Designing a minibinder against a bacterial nucleotide modification associated domain

The chemical problem at this site was one of mixed charge. Loops rich in arginine, lysine and histidine lay beside a helical patch offering a valine and a glutamate, so a binder had to meet both signs of charge while covering a little nonpolar surface. The target was a bacterial nucleotide modification associated domain-containing protein, possibly just one domain of it.

Target sequence: MAARVFSYIVRYDFGFAPNPFEGFCTIATCKPQIRGAAAVGDWIVGTGSSQKGLAGHLVYAMQVEEVLTFDKYWEDPRFARKIPTDGGAVKRAYGDNIYRHADDGTWLQADSRHSLAGGLPNPGHIEVDTSVDAVLVSRNFSYFGGNGPVVPASLRNDFGVDLVHERQGHRCRFPKPLVESAVKWFDELDKGLLGRPADW

The starting minibinder, 77 residues long: QRYSARTIARVLRRLDRQGRLLRNQRAAYRYALRKYRRAAAAGQLRARRAALDAEFNQLLDDNFDEDEMEVIDELAR

The two are predicted to dock like this:
């Protein structure tokens, strides 16, 4: 099956969604539509908000390597440091590993960016986030935050569709030649955590 | 451009009644609508307008692809 590209504007960049820390770029909260639709091999591409002066700049690109349930993500030692903690580094406060089932099958939410005041569970965020039980995981990513390169003009103009989706929602229908050229560009980028979240 | 919470709620109510919302879309709509209704019952719609507009527009960003957004845009006219 041919890889797809999912492109959207990152309006809030705290390192929560996406969370690029601890050697993996993950999407475990927000974006339930993308989390439910993306498969292993697909690319997720976030570009900057015009409101932050980052229009046309790449925030991050990741190739999905694993799709986990929340329970599997919670229990996997690789992601233990993505469970949020308070009083440490900012990146730890924005950990995205926050959902698992209790023994009775109800969802538990860790104290996190999605909690209510006082760290209380937020039923609304729980319902929305867990409406799709999928966490996207990648080691093959480039995260720039507020310091990303401008998306090449060829990827915006040469294929009849703009890679940068400057509208609400996301775009996931792209011509195959565009996808191939975009992936070639992503493969040329340095990998890993290359900048800091724009909203820090 | 962004729509008001009232416009988005009107459109999503129509889609919900027609059975045209996916599980995540319906969950997000119900969450945002509960906040809207709570504000209305408390007489706080005017005071909370910007926050409610932001919530409803974030709902669209997170839960709709390009084809679904065209339907939203069409019904919002």
């Amino acid at each position: 099956m041919a890889a797809r590209v999912f492109s959207y504007i990152v309006r809030y960049d705290f390192g929560f969604a996406p969370n690029p820390f601890e050697g993996f770029c993950t999407i475990a909260t927000c974006k339930p539509q993308i989390r439910g639709a993306a498969a292993v091999g697909d690319w997720i591409v976030g570009t900057g908000s015009s409101q932050k002066g980052l229009a046309g700049h790449l925030v991050y690109a990741m190739q999905v390597e694993e799709v986990l349930t929340f329970d599997k993500y919670w229990e996997d030692p690789r992601f233990a440091r993505k469970i949020p903690t308070d009083g440490g580094a900012v990146k730890r406060a924005y950990g995205d590993n926050i959902y698992r089932h209790a023994d009775d099958g109800t969802w538990l939410q860790a104290d996190s960016r999605h909690s209510l005041a006082g760290g209380l569970p937020n039923p609304g965020h729980i319902e929305v986030d867990t409406s799709v039980d999928a966490v996207l995981v990648s080691r093959n990513f480039s995260y720039f935050g507020g310091n990303g390169p401008v998306v090449p003009a060829s990827l915006r103009n040469d294929f009849g569709v703009d890679l940068v989706h400057e509208r609400q929602g996301h775009r996931c229908r792209f011509p195959k030649p565009l996808v191939e050229s975009a992936v070639k560009w992503f493969d040329e980028l340095d990998k890993g955590l290359l900048g800091r979240p724009a909203d820090w | 451009q962004r729509y008001s919470a009232r416009t988005i709620a009107r459109v999503l109510r129509r889609l919900d009644r027609q059975g045209r919302l996916l599980r995540n879309q319906r969950a997000a709509y119900r969450y945002a609508l509960r906040k809207y209704r709570r504000a209305a019952a408390a007489g706080q719609l005017r005071a909370r307008r910007a926050a409610l507009d932001a919530e409803f527009n974030q709902l669209l960003d997170d839960n709709f692809d390009e084809d679904e957004m065209e339907v939203i845009d069409e019904l919002a006219r």

Every structure and every verdict on binding here came from computation, not from measurement.

In the starting model, the binder's second helix lay against the target's helical patch, around Glu127 and Val128. Its third and fourth helices and their connecting loop faced the target's Arg11, Lys31 and the stretch from Gln168 to Arg173. Each candidate was built on the parent, meaning the best design up to that point, and compared with it.

1. When introduced into this binder, tyrosine 31 to histidine and phenylalanine 64 to leucine sharply impaired predicted binding. Tyr31 had covered the target's Gly124 and Val128 and hydrogen-bonded to Asn122, while Phe64 had paired its backbone with that of the target's His170. No reliable pose emerged. The smaller, more polar histidine may have covered the patch poorly, but either substitution could have been responsible.

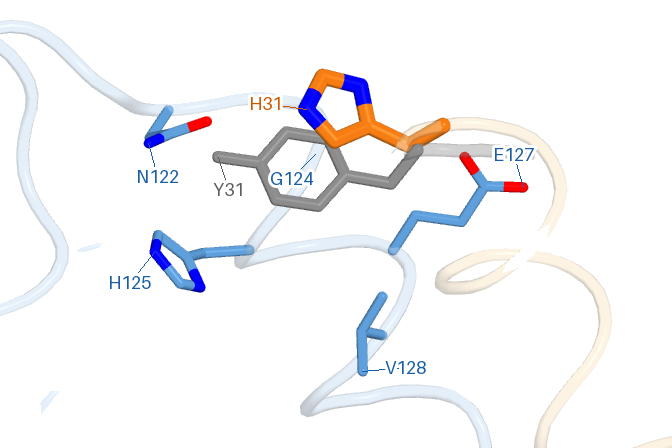
Tyrosine 31 to histidine on the parent's pose, with the old side chain gray, the new one orange, and target residues including Asn122, Gly124 and Val128 blue. Only one of the repeated predictions is pictured each time, with dashes for its possible hydrogen bonds; the discussion ignores those that don't recur across predictions.

2. Per the model, binding after asparagine 57 to glycine and aspartate 65 to proline moved steeply downward. Asn57 had hydrogen-bonded to the target's Gln168, and Asp65 had rested against its His170. The candidate could not be placed with confidence. Glycine loosens a helix and proline constrains a loop, so either might have disturbed the backbone.

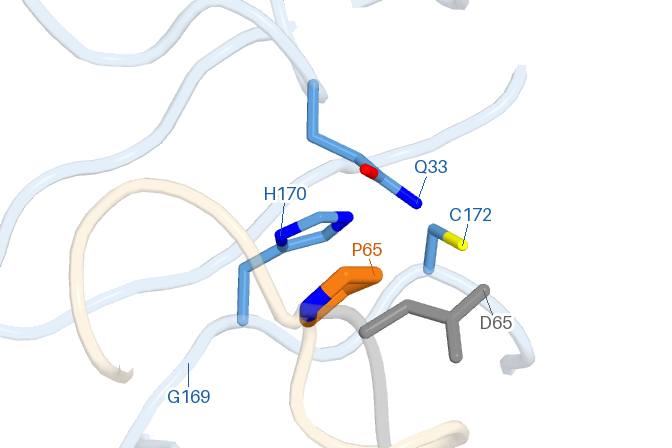
Aspartate 65 to proline on the parent's pose, with the target's Gly169, His170 and Cys172.

3. Think of arginine 34 to leucine with aspartate 65 to glutamine as a major downgrade to predicted binding. Arg34, on the second helix, had formed a salt bridge with the target's Glu127, which leucine cannot do. Glutamine also removed a negative charge beside the target's basic loop. With no trustworthy pose, I could only suspect these lost charges.

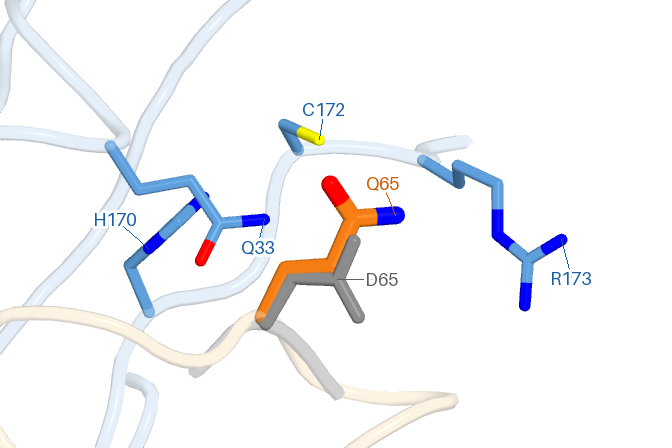
Aspartate 65 to glutamine, with the target's His170, Cys172 and Arg173.

4. The way I saw it, glutamine 1 to glutamate with tyrosine 31 to leucine was a heavy loss for modelled binding. The binder's first residue went from no steady contact to grazing the target's Gln168. Leu31 still covered the target's Gly124 and Val128 but lacked the hydrogen bond to Asn122. Perhaps the broad ring fitted better, though such modest changes in contact hardly explained the drop.

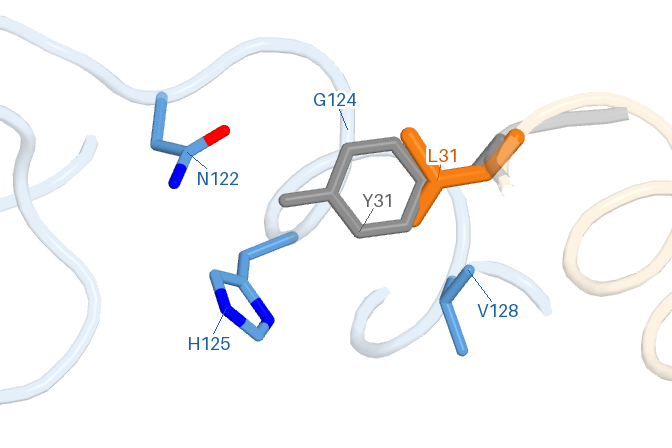
Tyrosine 31 to leucine, with the target's Asn122, Gly124 and Val128.

5. In this binder, leucine 22 to lysine and arginine 48 to glutamate improved predicted binding. Loop residue 22 only brushed the target's Gln33, before and after, and residue 48, on the third helix, made no steady contact in either form. The contacts did not explain the gain. Indeed, Tyr31 lost its hydrogen bond to the target's Asn122, suggesting that this bond was dispensable, and Asn63 eased away from the target's Pro32. This candidate became the parent.

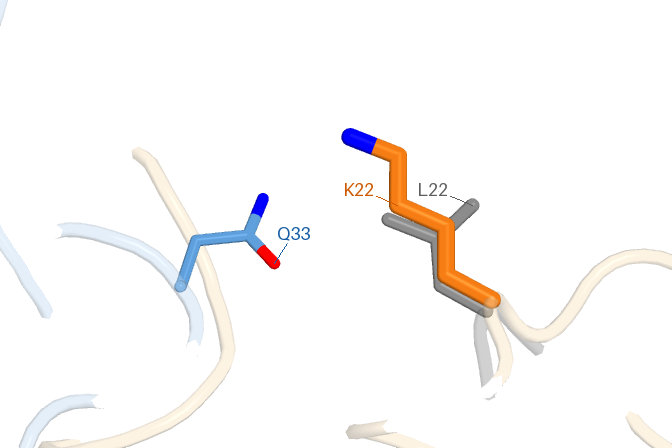
Leucine 22 to lysine, with the target's Gln33.

6. After arginine 2 to leucine and aspartate 62 to valine, computed binding fell far below the parent's. Arg2 had sat near the target's Arg11, so removing that like charge might have seemed harmless. Asp62, however, had lain against the target's Lys31 and formed a salt bridge with it. No dependable pose was found, and I considered the missing acid the likelier cause.

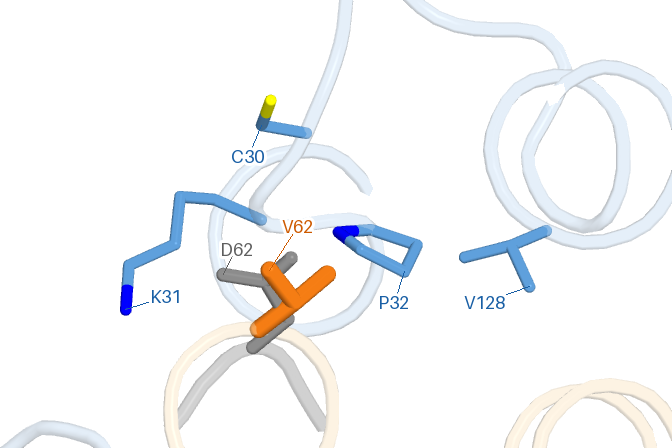
Aspartate 62 to valine, with the target's Cys30, Lys31 and Pro32.

7. Arginine 34 to methionine with aspartate 65 to leucine amounted to a severe downgrade in expected binding. Methionine kept much of arginine's length but had no charge for the target's Glu127, and leucine put a hydrocarbon where an acid had met the target's His170. The pose became uncertain. As in candidate 3, both positions changed together, so their contributions stayed entangled.

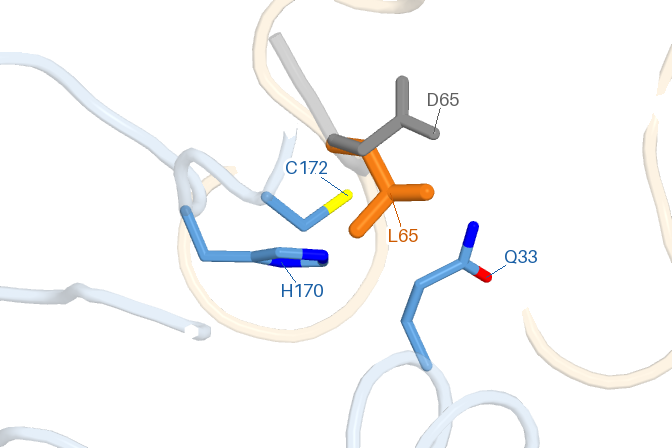
Aspartate 65 to leucine on the parent's pose, with the target's Gln33, His170 and Cys172.

8. I read asparagine 63 to aspartate with glutamate 66 to serine as a large loss for predicted binding. Asn63 had only skimmed the target's Pro32 and Gln33. Glu66, at the start of the fourth helix, had formed salt bridges with the target's Arg171 and Arg173 and hydrogen bonds to the backbone of His170, Cys172 and Arg173. No convincing pose remained. Serine was probably too short and too neutral for that network, and a new acid nearby did not rescue it.

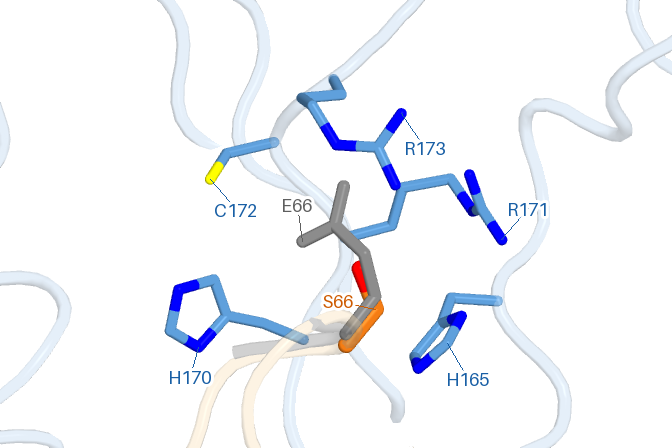
Glutamate 66 to serine on the parent's pose, with the target's His170, Arg171, Cys172 and Arg173.

9. Introducing asparagine 57 to glutamine and phenylalanine 64 to leucine greatly weakened modelled binding, and left the placement unresolved. The longer amide might have overshot the target's Gln168, Asn57's partner. Phe64 had bonded to the target's His170 through its backbone, which leucine shares, so any harm there was presumably indirect, perhaps through the shape of the loop.

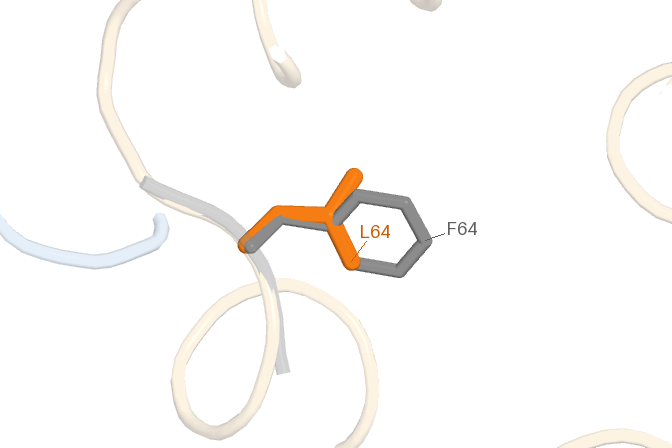
Phenylalanine 64 to leucine on the parent's pose, with no target residue close enough to draw.

10. Per the model, aspartate 61 to glycine with phenylalanine 64 to tyrosine sent binding far downward. Asp61, on the third helix, had formed a salt bridge with the target's Arg11, touched Gln168, and hydrogen-bonded to Lys31 and the backbone of Gly169. No firm pose was obtained. Tyrosine merely added a hydroxyl, whereas glycine erased a well-connected side chain, making it my main suspect.

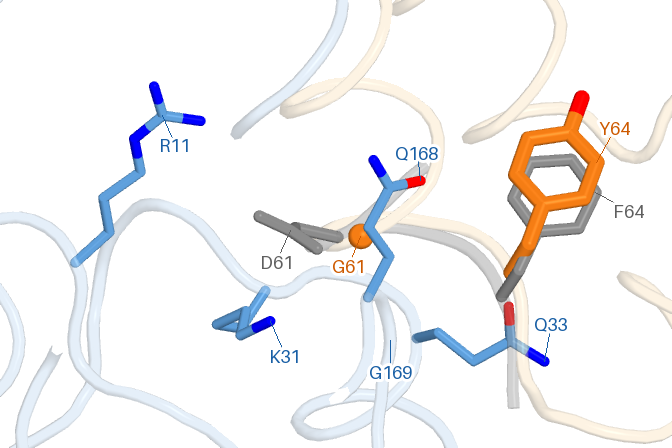
Aspartate 61 to glycine and phenylalanine 64 to tyrosine, with the target's Arg11, Lys31, Gln168 and Gly169.

11. Think of phenylalanine 64 to leucine with glutamate 66 to lysine as a steep downgrade to computed binding. Lysine brought a positive charge where Glu66 had paired with the target's Arg171 and Arg173, and the model could not settle on a pose. Repulsion was a natural explanation, although Leu64, in the loop pairing with the target's His170, had also appeared in two earlier losses.

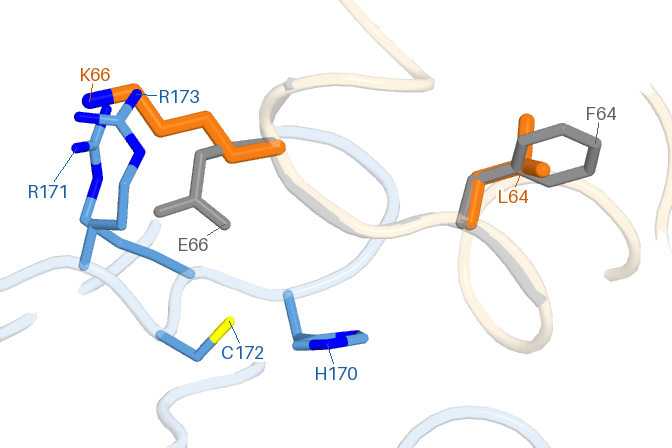
Glutamate 66 to lysine and phenylalanine 64 to leucine on the parent's pose, with the target's His170, Arg171 and Arg173.

12. To my eye, glutamine 58 to phenylalanine with aspartate 67 to glutamate was a gain for predicted binding. Gln58 had scarcely reached the target's Tyr12, whereas Phe58 lay against it. Glu67 kept the salt bridge to the target's Arg173 and now also packed against that residue, plausibly thanks to its extra methylene. Elsewhere, the binder's Arg30 gained a salt bridge to Glu127, and its Asp62 traded the salt bridge with Lys31 for a backbone hydrogen bond and contact with Cys30. Both substitutions passed into the new parent.

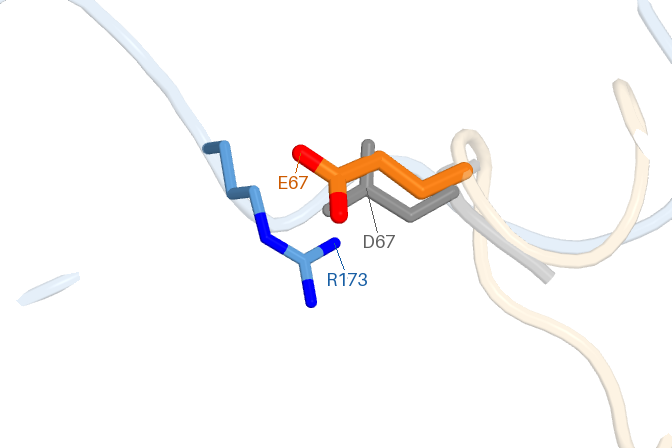
Aspartate 67 to glutamate, with the target's Arg173.

13. Once introduced, phenylalanine 58 to valine and phenylalanine 64 to tyrosine strengthened predicted binding. Val58 gave up the contact with the target's Tyr12, so a ring there was apparently unnecessary. Tyr64 kept the backbone bonds to the target's His170, which sharpened my suspicion of Gly61 in candidate 10. The binder's Asp62 left Cys30 and regained its salt bridge to Lys31, while its Asn57 lost a backbone bond to Gln168. These exchanges gave no clear reason for the gain, but the candidate became the parent.

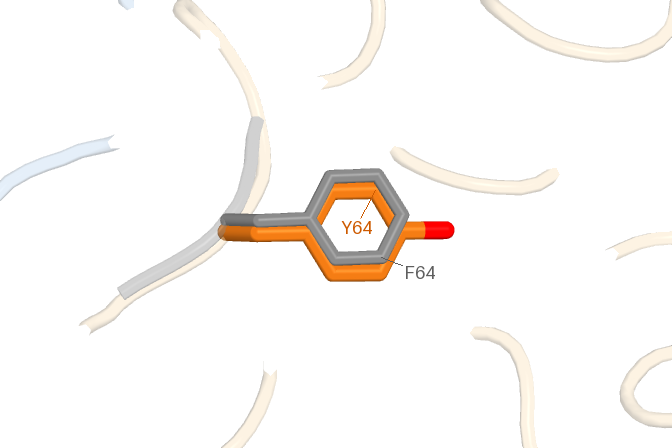
Phenylalanine 64 to tyrosine, with no target residue close enough to draw.

14. After glutamine 1 to methionine and alanine 42 to glycine, modelled binding moved neither up nor down to any real degree. Residue 1 grazed the target's Gln168 in both forms, and residue 42, on the second helix, had no steady contact in either. Both were probably too peripheral to matter, and the parent stayed.

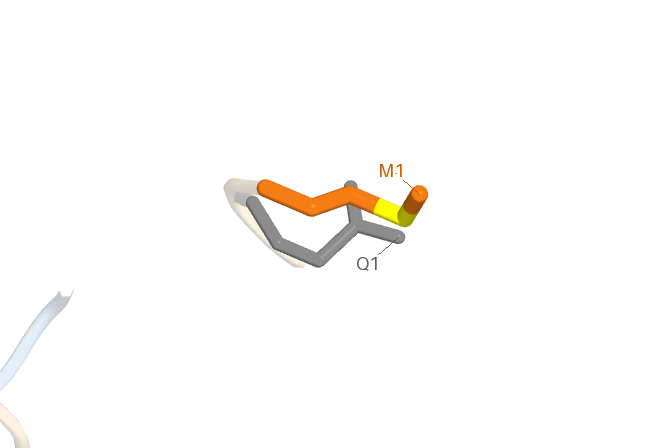
Glutamine 1 to methionine, with no target residue close enough to draw.

15. Alanine 27 to glutamine with glutamate 66 to glutamine proved a serious downgrade to expected binding, with no credible pose. Ala27 had sat against the target's Glu127, where a longer side chain might crowd. Gln66 kept glutamate's size but lacked the charge for the target's Arg171 and Arg173. That fitted a need for an acid at 66, although the position was never changed alone.

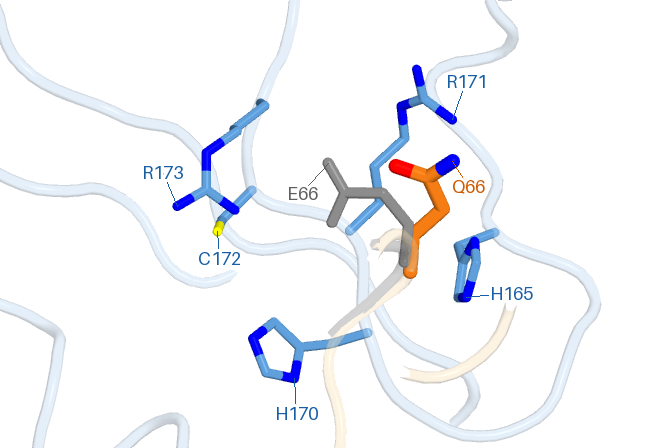
Glutamate 66 to glutamine, with the target's Arg171, Cys172 and Arg173.

16. As I saw it, alanine 28 to glutamate with arginine 30 to valine was a deep loss for predicted binding. Ala28 had nestled against the target's Val128, and Arg30 by now only brushed its Glu127. The model offered no secure placement. I inferred that a bulky acid suited this nonpolar contact poorly, especially near the target's own acids, though valine may have contributed.

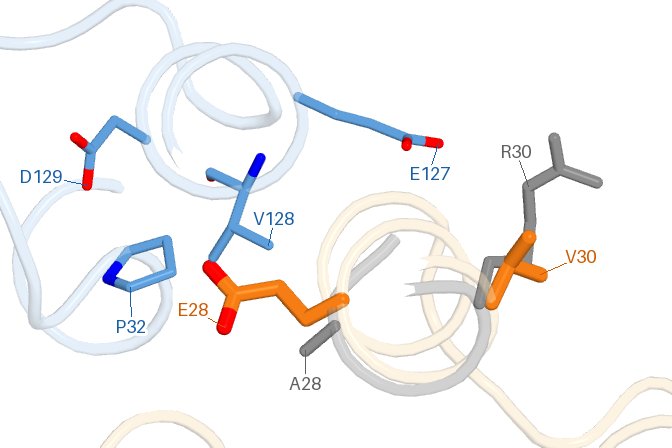
Alanine 28 to glutamate and arginine 30 to valine on the parent's pose, with the target's Glu127, Val128 and Asp129.

The best design overall was candidate 13, carrying Lys22, Glu48, Val58, Tyr64 and Glu67. It had a confidently modelled interface and was predicted to bind far better than the start.

Final sequence: QRYSARTIARVLRRLDRQGRLKRNQRAAYRYALRKYRRAAAAGQLRAERAALDAEFNVLLDDNYDEEEMEVIDELAR

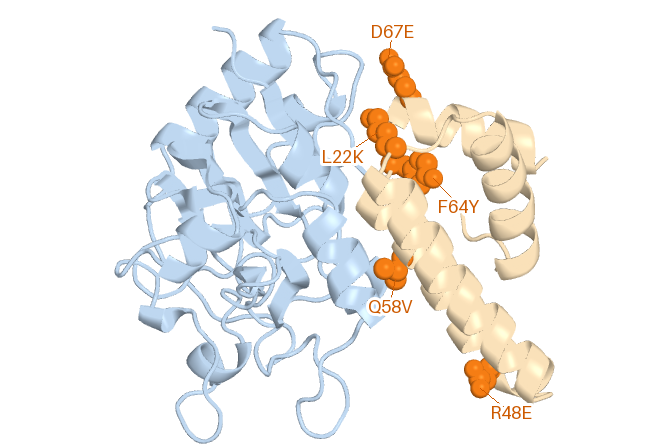
The whole final complex, with the target pale blue, the binder pale orange, and side chains differing from the start as orange spheres.

So what did this target want? Substitutions always came in pairs, so my reading of each position remained an inference. Above all, the predictions favored acids facing the target's basic loops: the binder's Asp61 for Arg11, Asp62 for Lys31, Glu66 for Arg171 and Arg173, and Asp65 and Glu67 for Arg173. They favored an aromatic residue at 64, in a loop that paired its backbone with the target's His170. Around these, the binder's Asn57, Leu60 and Met69 met Gln168, and its Asn24 and Glu68 hydrogen-bonded to Gln33.

Against the helical patch, the predictions favored small side chains at binder positions 27 and 28, tyrosine at 31 over the target's Gly124 and Val128, and arginine at 34 for its Glu127. They argued against neutralizing or reversing the interface charges, crowding the two alanines, putting leucine at 64, or placing glycine or proline in the contact positions from 57 to 65.